# Nanobody edits against a bacterial DUF2508 domain-containing protein

Target sequence: MTEEARVFFLRKRRERAEDTERRALLEGLGQTRSLIAQAYAGFNAAKDPDLIESYVFEINALQARYSYLLRRVKELDGEAQAQPG

Starting nanobody, numbered sequentially along the chain: EVQLVESGGGLVQPGGSLRLSCAASGFTISDVTMSWVRQAPGKGLEWIGRILPDGETNYNPSLESLVTISRDNSKNTLYLQMNSLRAEDTATYYCARMIEDLIGDLSTPPNALWGQGTTVTVSS

Folding the sequences together gives this model.
């Protein structure tokens, strides 16, 4: 096996693993965004003050999760941009 | 661009009053539900109250006698009037737009629906 063939094989394996992780992170972003929308709808429909406050807490927690997932996607995209040439 | 900018915070003595402002751009505040929320140092979020498009207000019962939410639609600005301030009212105060926005792409974080906050310190 030539050195070029070995480097090519290892690079293709890493690219598949990164694609899988990126897809999972994007799915998490979409799911979290949907949960945020549902929490806003719940907040706007609620009339009980304790329930309203519960939705505010839920939105805040979900926004933090969204920010984490977004950072991870950007990190993975930055790594991919550094490799192609 | 949608933006919320809180102002009016500062140092105030116990028993004092303060009016906070939240200037909105990129949308009309009377079209959506707007809310005030605060976070004391080292504590969790506390919901203060909201104002609906029709002008109806709802308040956290523990704060209802101390606060009033209003808006000036000609200035596109939300207000929080606070009276009889106490040390426990020391917090960062945020305004928030309470509507889902699903039009943007996934790279736009939903926390762009909250302002950066204005800090109120109640100290003698």
């Amino acid at each position: 096996m030539t050195e070029e063939a070995r480097v090519f094989f290892l690079r293709k394996r890493r690219e598949r693993a990164e694609d899988t992780e990126r897809r999972a992170l994007l799915e998490g972003l979409g799911q979290t965004r949907s949960l945020i929308a549902q929490a806003y709808a719940g907040f706007n429909a609620a009339k009980d003050p304790d329930l309203i406050e519960s939705y505010v807490f839920e939105i805040n927690a979900l926004q933090a999760r969204y920010s984490y997932l977004l950072r991870r996607v950007k990190e993975l995209d930055g790594e991919a941009q550094a490799q192609p040439g | 661009e949608v933006q919320l900018v809180e102002s009016g915070g500062g140092l105030v003595q116990p028993g004092g009053s303060l009016r906070l402002s939240c200037a909105a751009s990129g949308f009309t505040i009377s079209d959506v539900t707007m809310s005030w929320v605060r976070q004391a140092p080292g504590k969790g979020l506390e919901w203060i109250g909201r104002i609906l498009p029709d002008g109806e207000t709802n308040y956290n019962p523990s704060l209802e006698s101390l606060v009033t939410i209003s808006r000036d639609n000609s200035k596109n600005t939300l207000y929080l009037q606070m009276n009889s301030l106490r040390a426990e009212d020391t917090a960062t105060y945020y305004c928030a737009r309470m509507i889902e926005d699903l039009i943007g792409d996934l790279s736009t974080p939903p926390n762009a629906l909250w302002g950066q906050g204005t800090t109120v310190t109640v100290s003698s």

All structures and effects on binding are computed, not measured.

## Candidate 1: R50Q

What happens when the binder's CDR2 arginine becomes a shorter, neutral glutamine?

Prediction: R50Q gives a poorer predicted binder, so the starting design remains the incumbent, the best design so far. Neither can be placed reliably on the target, so contacts cannot explain the difference.

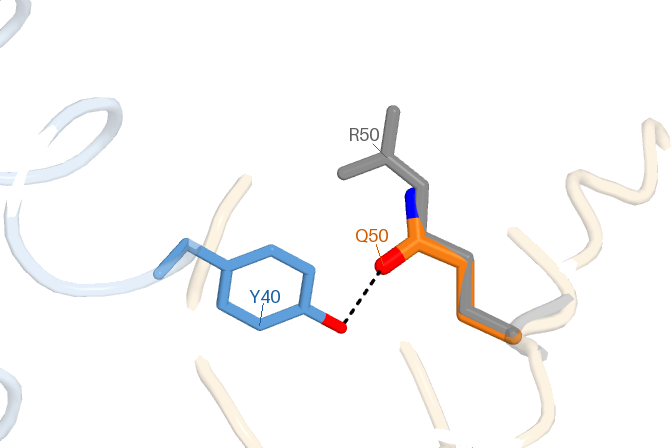
R50Q near target Tyr40, with the old binder laid onto the new pose (old side chain gray, new one orange, target residues blue). These views use one predicted model apiece and draw its polar contacts as dashes; only those that persist from model to model count as bonds in the text.

## Candidate 2: I99W and N111T

How does CDR3 respond to a bulky tryptophan at 99 and a threonine at 111?

Prediction: The pair is predicted to impair binding and is dropped. The binding geometry remains uncertain, and neither edit can be blamed individually.

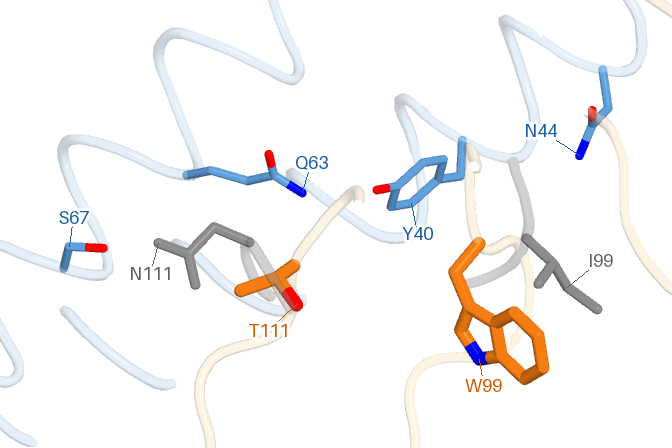
I99W and N111T with target Tyr40, Asn44, Gln63 and Ser67.

## Candidate 3: M98I

Does it matter whether CDR3 position 98 holds methionine or isoleucine?

Prediction: M98I makes a poorer predicted binder, and methionine stays. Isoleucine is also hydrophobic but is branched and less flexible. Without a dependable pose, the cause is unresolved.

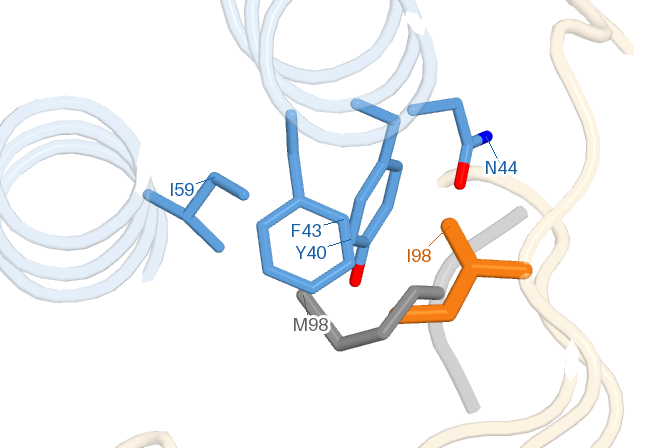
M98I with target Tyr40, Phe43, Asn44 and Ile59.

## Candidate 4: D101A

What follows from removing a negative charge in CDR3?

Prediction: D101A leaves predicted binding about the same, and the incumbent stands. The new alanine has no consistent partner on the target.

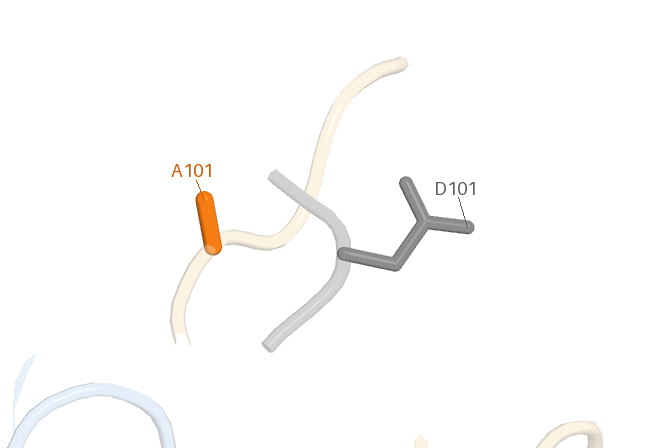
D101A, with no target residue close enough to draw.

## Candidate 5: M98D and L102V

What if CDR3 takes an aspartate at 98 and a smaller valine at 102?

Prediction: These edits are predicted to impair binding, and neither is kept. Both reduce hydrophobic surface, but the modelled complex is too uncertain to show whether that matters.

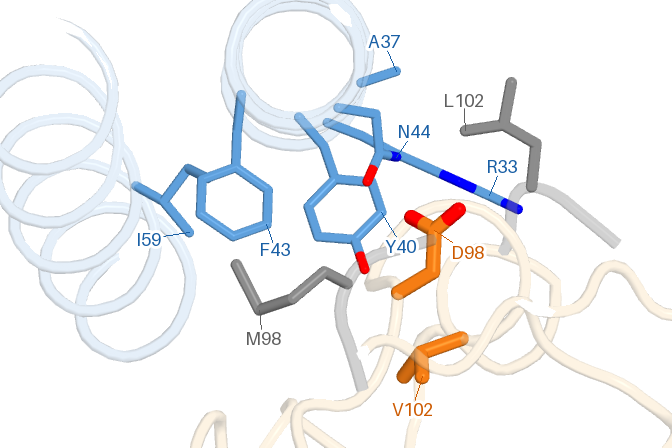
M98D and L102V with target Arg33, Ala37, Tyr40, Phe43, Asn44 and Ile59.

## Candidate 6: R50Y and G104Q

How does a tyrosine in CDR2 combine with a glutamine in CDR3?

Prediction: This candidate is a poorer predicted binder and is set aside. It gives up a positive charge and a flexible glycine, but no reliable pose links either to the result.

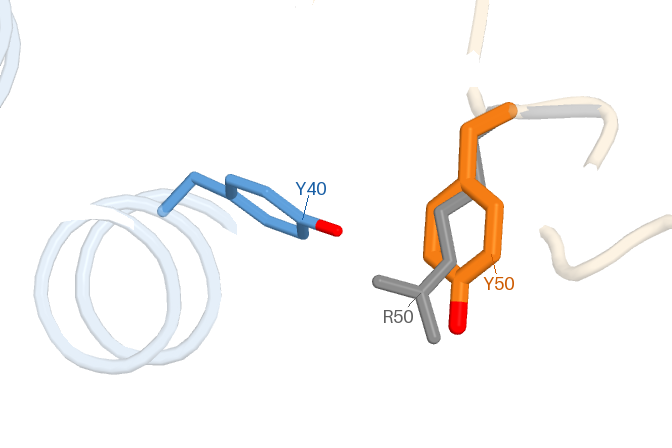
R50Y near target Tyr40, with the old binder laid onto the new pose.

## Candidate 7: T33Q and M98A

What comes of lengthening a polar CDR1 side chain while trimming the CDR3 methionine?

Prediction: Together the edits are predicted to impair binding, so the starting design stays. Its placement and the candidate's are both too uncertain to explain why.

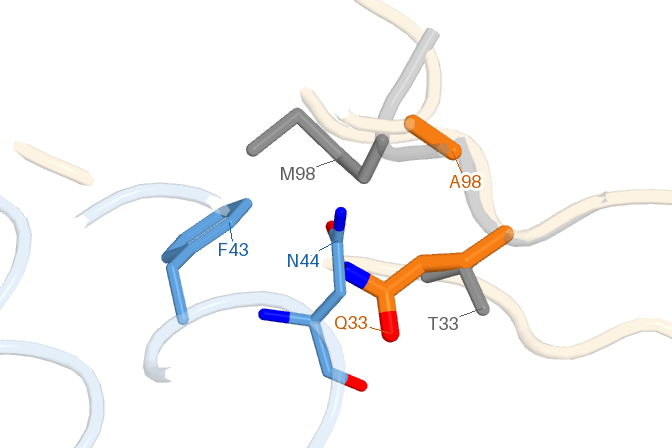
T33Q and M98A near target Phe43 and Asn44, with the old binder laid onto the new pose.

## Candidate 8: I99Q and S107L

What if CDR3 becomes more polar at 99 and more hydrophobic at 107?

Prediction: The result is a far better predicted binder, which becomes the incumbent with both edits.

The nanobody now adopts a defined pose. Its Leu107 rests against target Leu26 and Val73, while its Gln99 only grazes target Tyr40. Leucine plausibly covers this hydrophobic patch better than a small, polar serine could. Removing the isoleucine may also help, so the credit belongs to the pair.

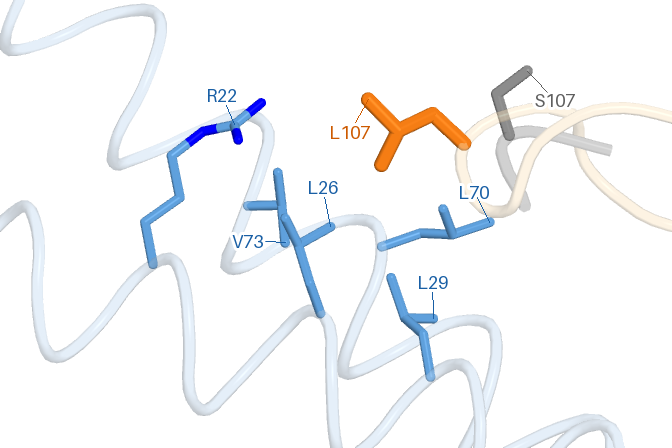
S107L with target Arg22, Leu26, Leu29, Leu70 and Val73.

## Candidate 9: G104Y

How does the binder fare when a CDR3 glycine becomes tyrosine?

Prediction: G104Y is predicted to improve binding and joins the incumbent.

The glycine backbone hydrogen-bonds to target Arg33, whereas tyrosine only brushes that residue. Binder Leu102 loses its packing against target Arg33 and Ala37, but binder Leu107 gains target Leu70. The benefit may therefore be indirect, with a shift in the loop seating Leu107 more fully on its hydrophobic patch.

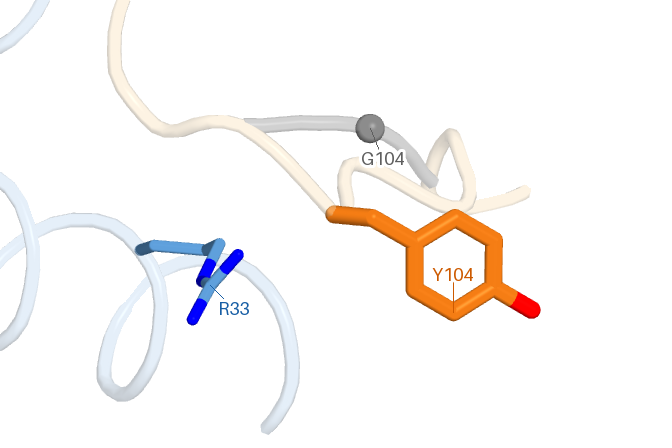
G104Y with target Arg33.

## Candidate 10: S35D

What does a negative charge do at CDR1 position 35?

Prediction: S35D yields a far poorer predicted binder, so serine stays.

Serine hardly meets target Phe43, while aspartate presses against it. Binder Asn58 gains contact with target Ile52, and binder Leu113 loses target Ile59. A likely cost is stripping water from a carboxylate beside a nonpolar ring: closer contact need not help when the chemistry is mismatched.

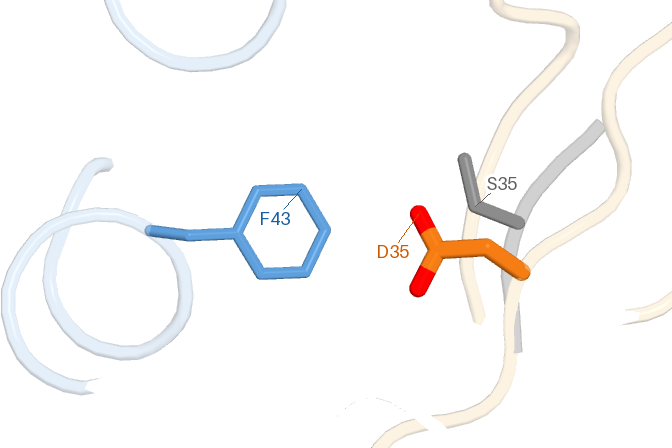
S35D with target Phe43.

## Candidate 11: I103L

Does moving a side-chain branch at CDR3 position 103 make a difference?

Prediction: I103L is a comparable predicted binder and is not adopted.

The backbone hydrogen bond to target Arg33 passes from binder residue 103 to Tyr104, leaving the leucine without a stable contact. Binder Arg50 also approaches target Lys47, another positive charge. The relocated bond may compensate for the lost one.

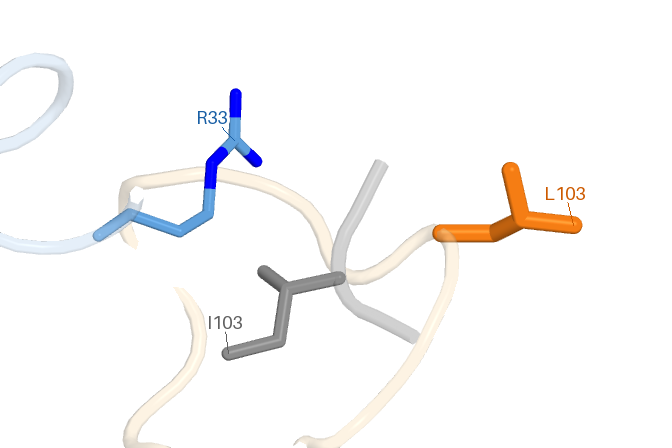
I103L with target Arg33.

## Candidate 12: Q99K

What is the effect of a positive charge at CDR3 position 99?

Prediction: Predicted binding is essentially unchanged by Q99K, and glutamine stays. Both side chains only skim target Tyr40, which suggests that the added charge has little to interact with.

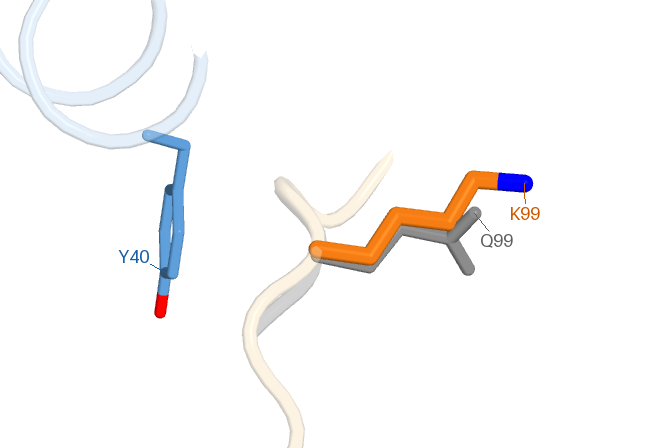
Q99K with target Tyr40.

## Candidate 13: R50F and P109T

What happens with phenylalanine at CDR2 position 50 and threonine at CDR3 position 109?

Prediction: The pair is predicted to impair binding severely and is discarded.

In the incumbent, Arg50 hydrogen-bonds to the backbone of target Phe43 and Ala46 and lies against target Phe43 and Ile52. Binder Pro109 rests on target Leu70. The candidate has no reliable pose. Phenylalanine cannot donate arginine's side-chain hydrogen bonds, and threonine lacks proline's rigid ring, so either edit or both could be responsible.

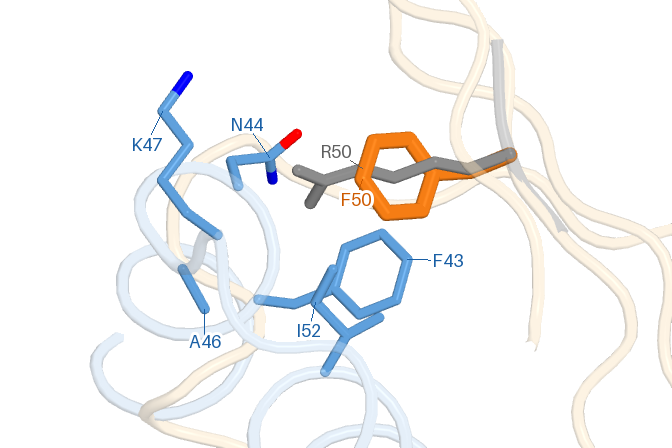
R50F with target Phe43, Asn44, Ala46, Lys47 and Ile52, the candidate laid onto the earlier design's pose.

## Candidate 14: I103E

How does an acidic glutamate compare with isoleucine at CDR3 position 103?

Prediction: I103E makes little difference to predicted binding, and the incumbent holds. Both residues hydrogen-bond to target Arg33 through their backbone. Together with I103L, this suggests that the side chain matters little here.

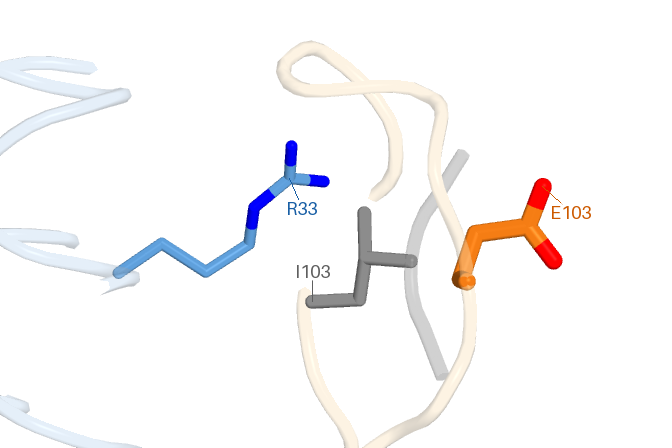
I103E with target Arg33.

## Candidate 15: R97N and E100Y

What if two charged CDR3 residues become asparagine and tyrosine?

Prediction: This is a poorer predicted binder, so neither edit carries forward.

Binder position 97 grazes target Tyr40 either way. The tyrosine keeps glutamate's packing against target Ala37 and Tyr40 and adds Arg33 and Ile36. Target Arg33 also gains packing from binder Leu102 and a backbone hydrogen bond from binder Tyr104, but binder Trp114 loses target Asn60. These contacts do not readily explain the decline, and the two edits cannot be separated.

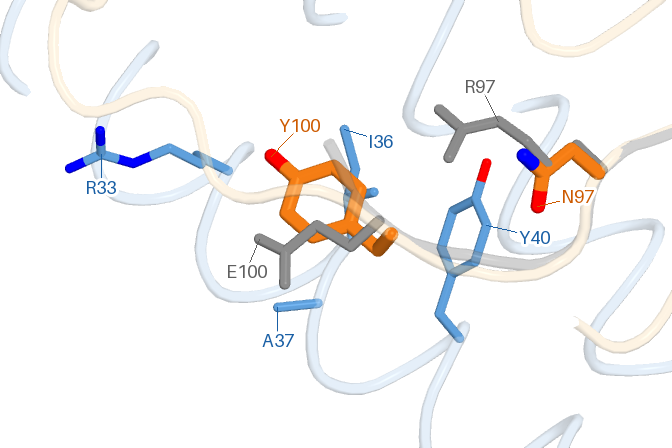
R97N and E100Y with target Arg33, Ile36, Ala37 and Tyr40.

## Candidate 16: M98Y

How does an aromatic ring fare at CDR3 position 98?

Prediction: M98Y is predicted to impair binding, and methionine is retained.

Tyrosine keeps the packing against target Tyr40 and Phe43 and reaches Ile59, but the backbone hydrogen bond to target Asn44 disappears. Binder Leu113 also loses target Tyr40. The decline comes despite new packing of binder Thr33 against target Phe43 and a salt bridge from binder Glu56 to target Lys47. Since isoleucine also fares worse, in the starting design, this site may favor a flexible, unbranched chain.

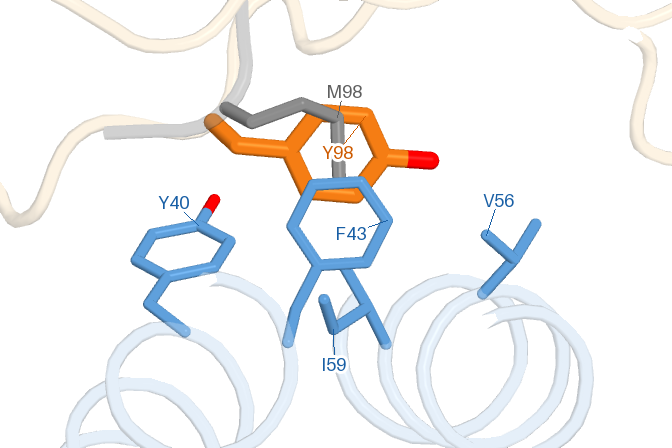
M98Y with target Tyr40, Phe43, Val56 and Ile59.

## Candidate 17: Q99G

What happens when CDR3 position 99 has no side chain?

Prediction: Q99G gives a similar predicted binder, leaving the incumbent in place. Glycine, like glutamine, makes only marginal contact with target Tyr40. The glutamine side chain therefore seems dispensable, although losing the original isoleucine could still matter.

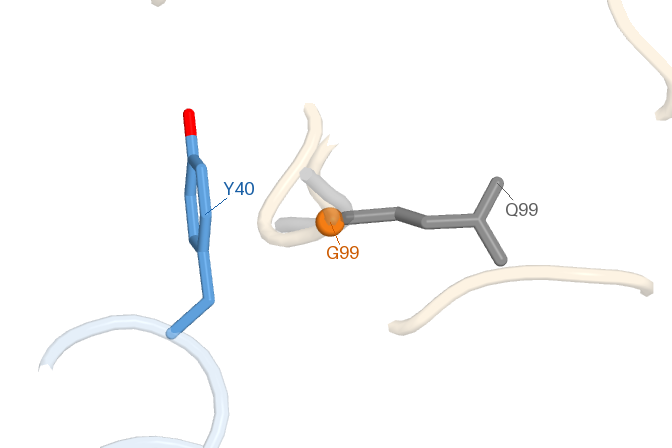
Q99G with target Tyr40.

## Candidate 18: L113F

How does phenylalanine compare with leucine at CDR3 position 113?

Prediction: With L113F, predicted binding stays about level, so leucine remains. Both pack against target Tyr40 and Ile59, suggesting that either hydrophobic side chain covers this surface adequately.

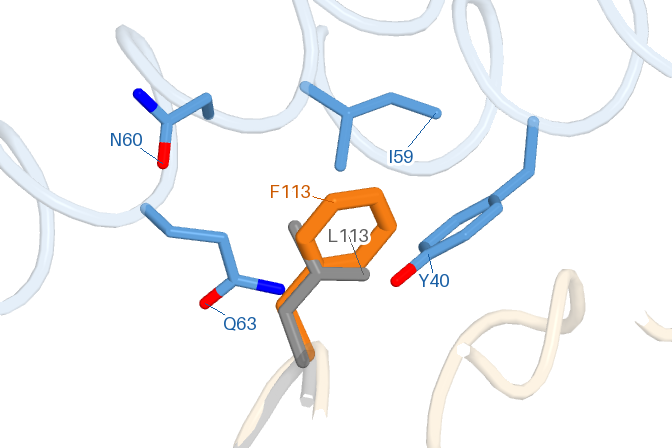
L113F with target Tyr40, Ile59, Asn60 and Gln63.

## The final design: I99Q, G104Y and S107L

Candidate 9 is the best overall and a far better predicted binder than the start. Its interface is modelled with moderate confidence.

Final sequence: EVQLVESGGGLVQPGGSLRLSCAASGFTISDVTMSWVRQAPGKGLEWIGRILPDGETNYNPSLESLVTISRDNSKNTLYLQMNSLRAEDTATYYCARMQEDLIYDLLTPPNALWGQGTTVTVSS

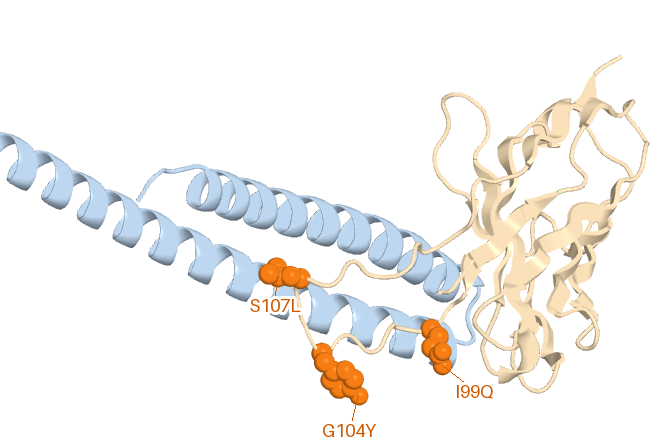
The whole final complex, with the target pale blue, the binder pale orange and side chains that differ from the start as orange spheres.

## What this target wants from a binder

The predictions favor hydrophobic CDR3 side chains against the target's helices. Binder Leu107 covers target Leu26, Leu70 and Val73, while binder Leu106 lies on target Leu29, Gly30 and Arg33. Binder Pro109 and Pro110 meet target Leu70 and Tyr66, respectively. Around target Tyr40, the predictions prefer flexible methionine at binder position 98 and accept leucine or phenylalanine at 113.

The favored design also supplies hydrogen bonds: binder Arg50 reaches the target backbone, while binder Thr33 and the Met98 backbone engage target Asn44. Its framework adds packing through Leu45, Trp47, Pro61 and Trp114, along the target from Pro49 to Asn60. No candidate tests these framework residues, Leu106 or Pro110.

Elsewhere in the binder, tyrosine is favored over glycine at 104, possibly for loop shape. Position 99 tolerates glutamine, lysine or glycine, and 103 tolerates isoleucine, leucine or glutamate. The predictions disfavor aspartate at 35, isoleucine or tyrosine at 98, and every candidate that replaces Arg50. They appear to reward well-matched chemistry more than added contacts.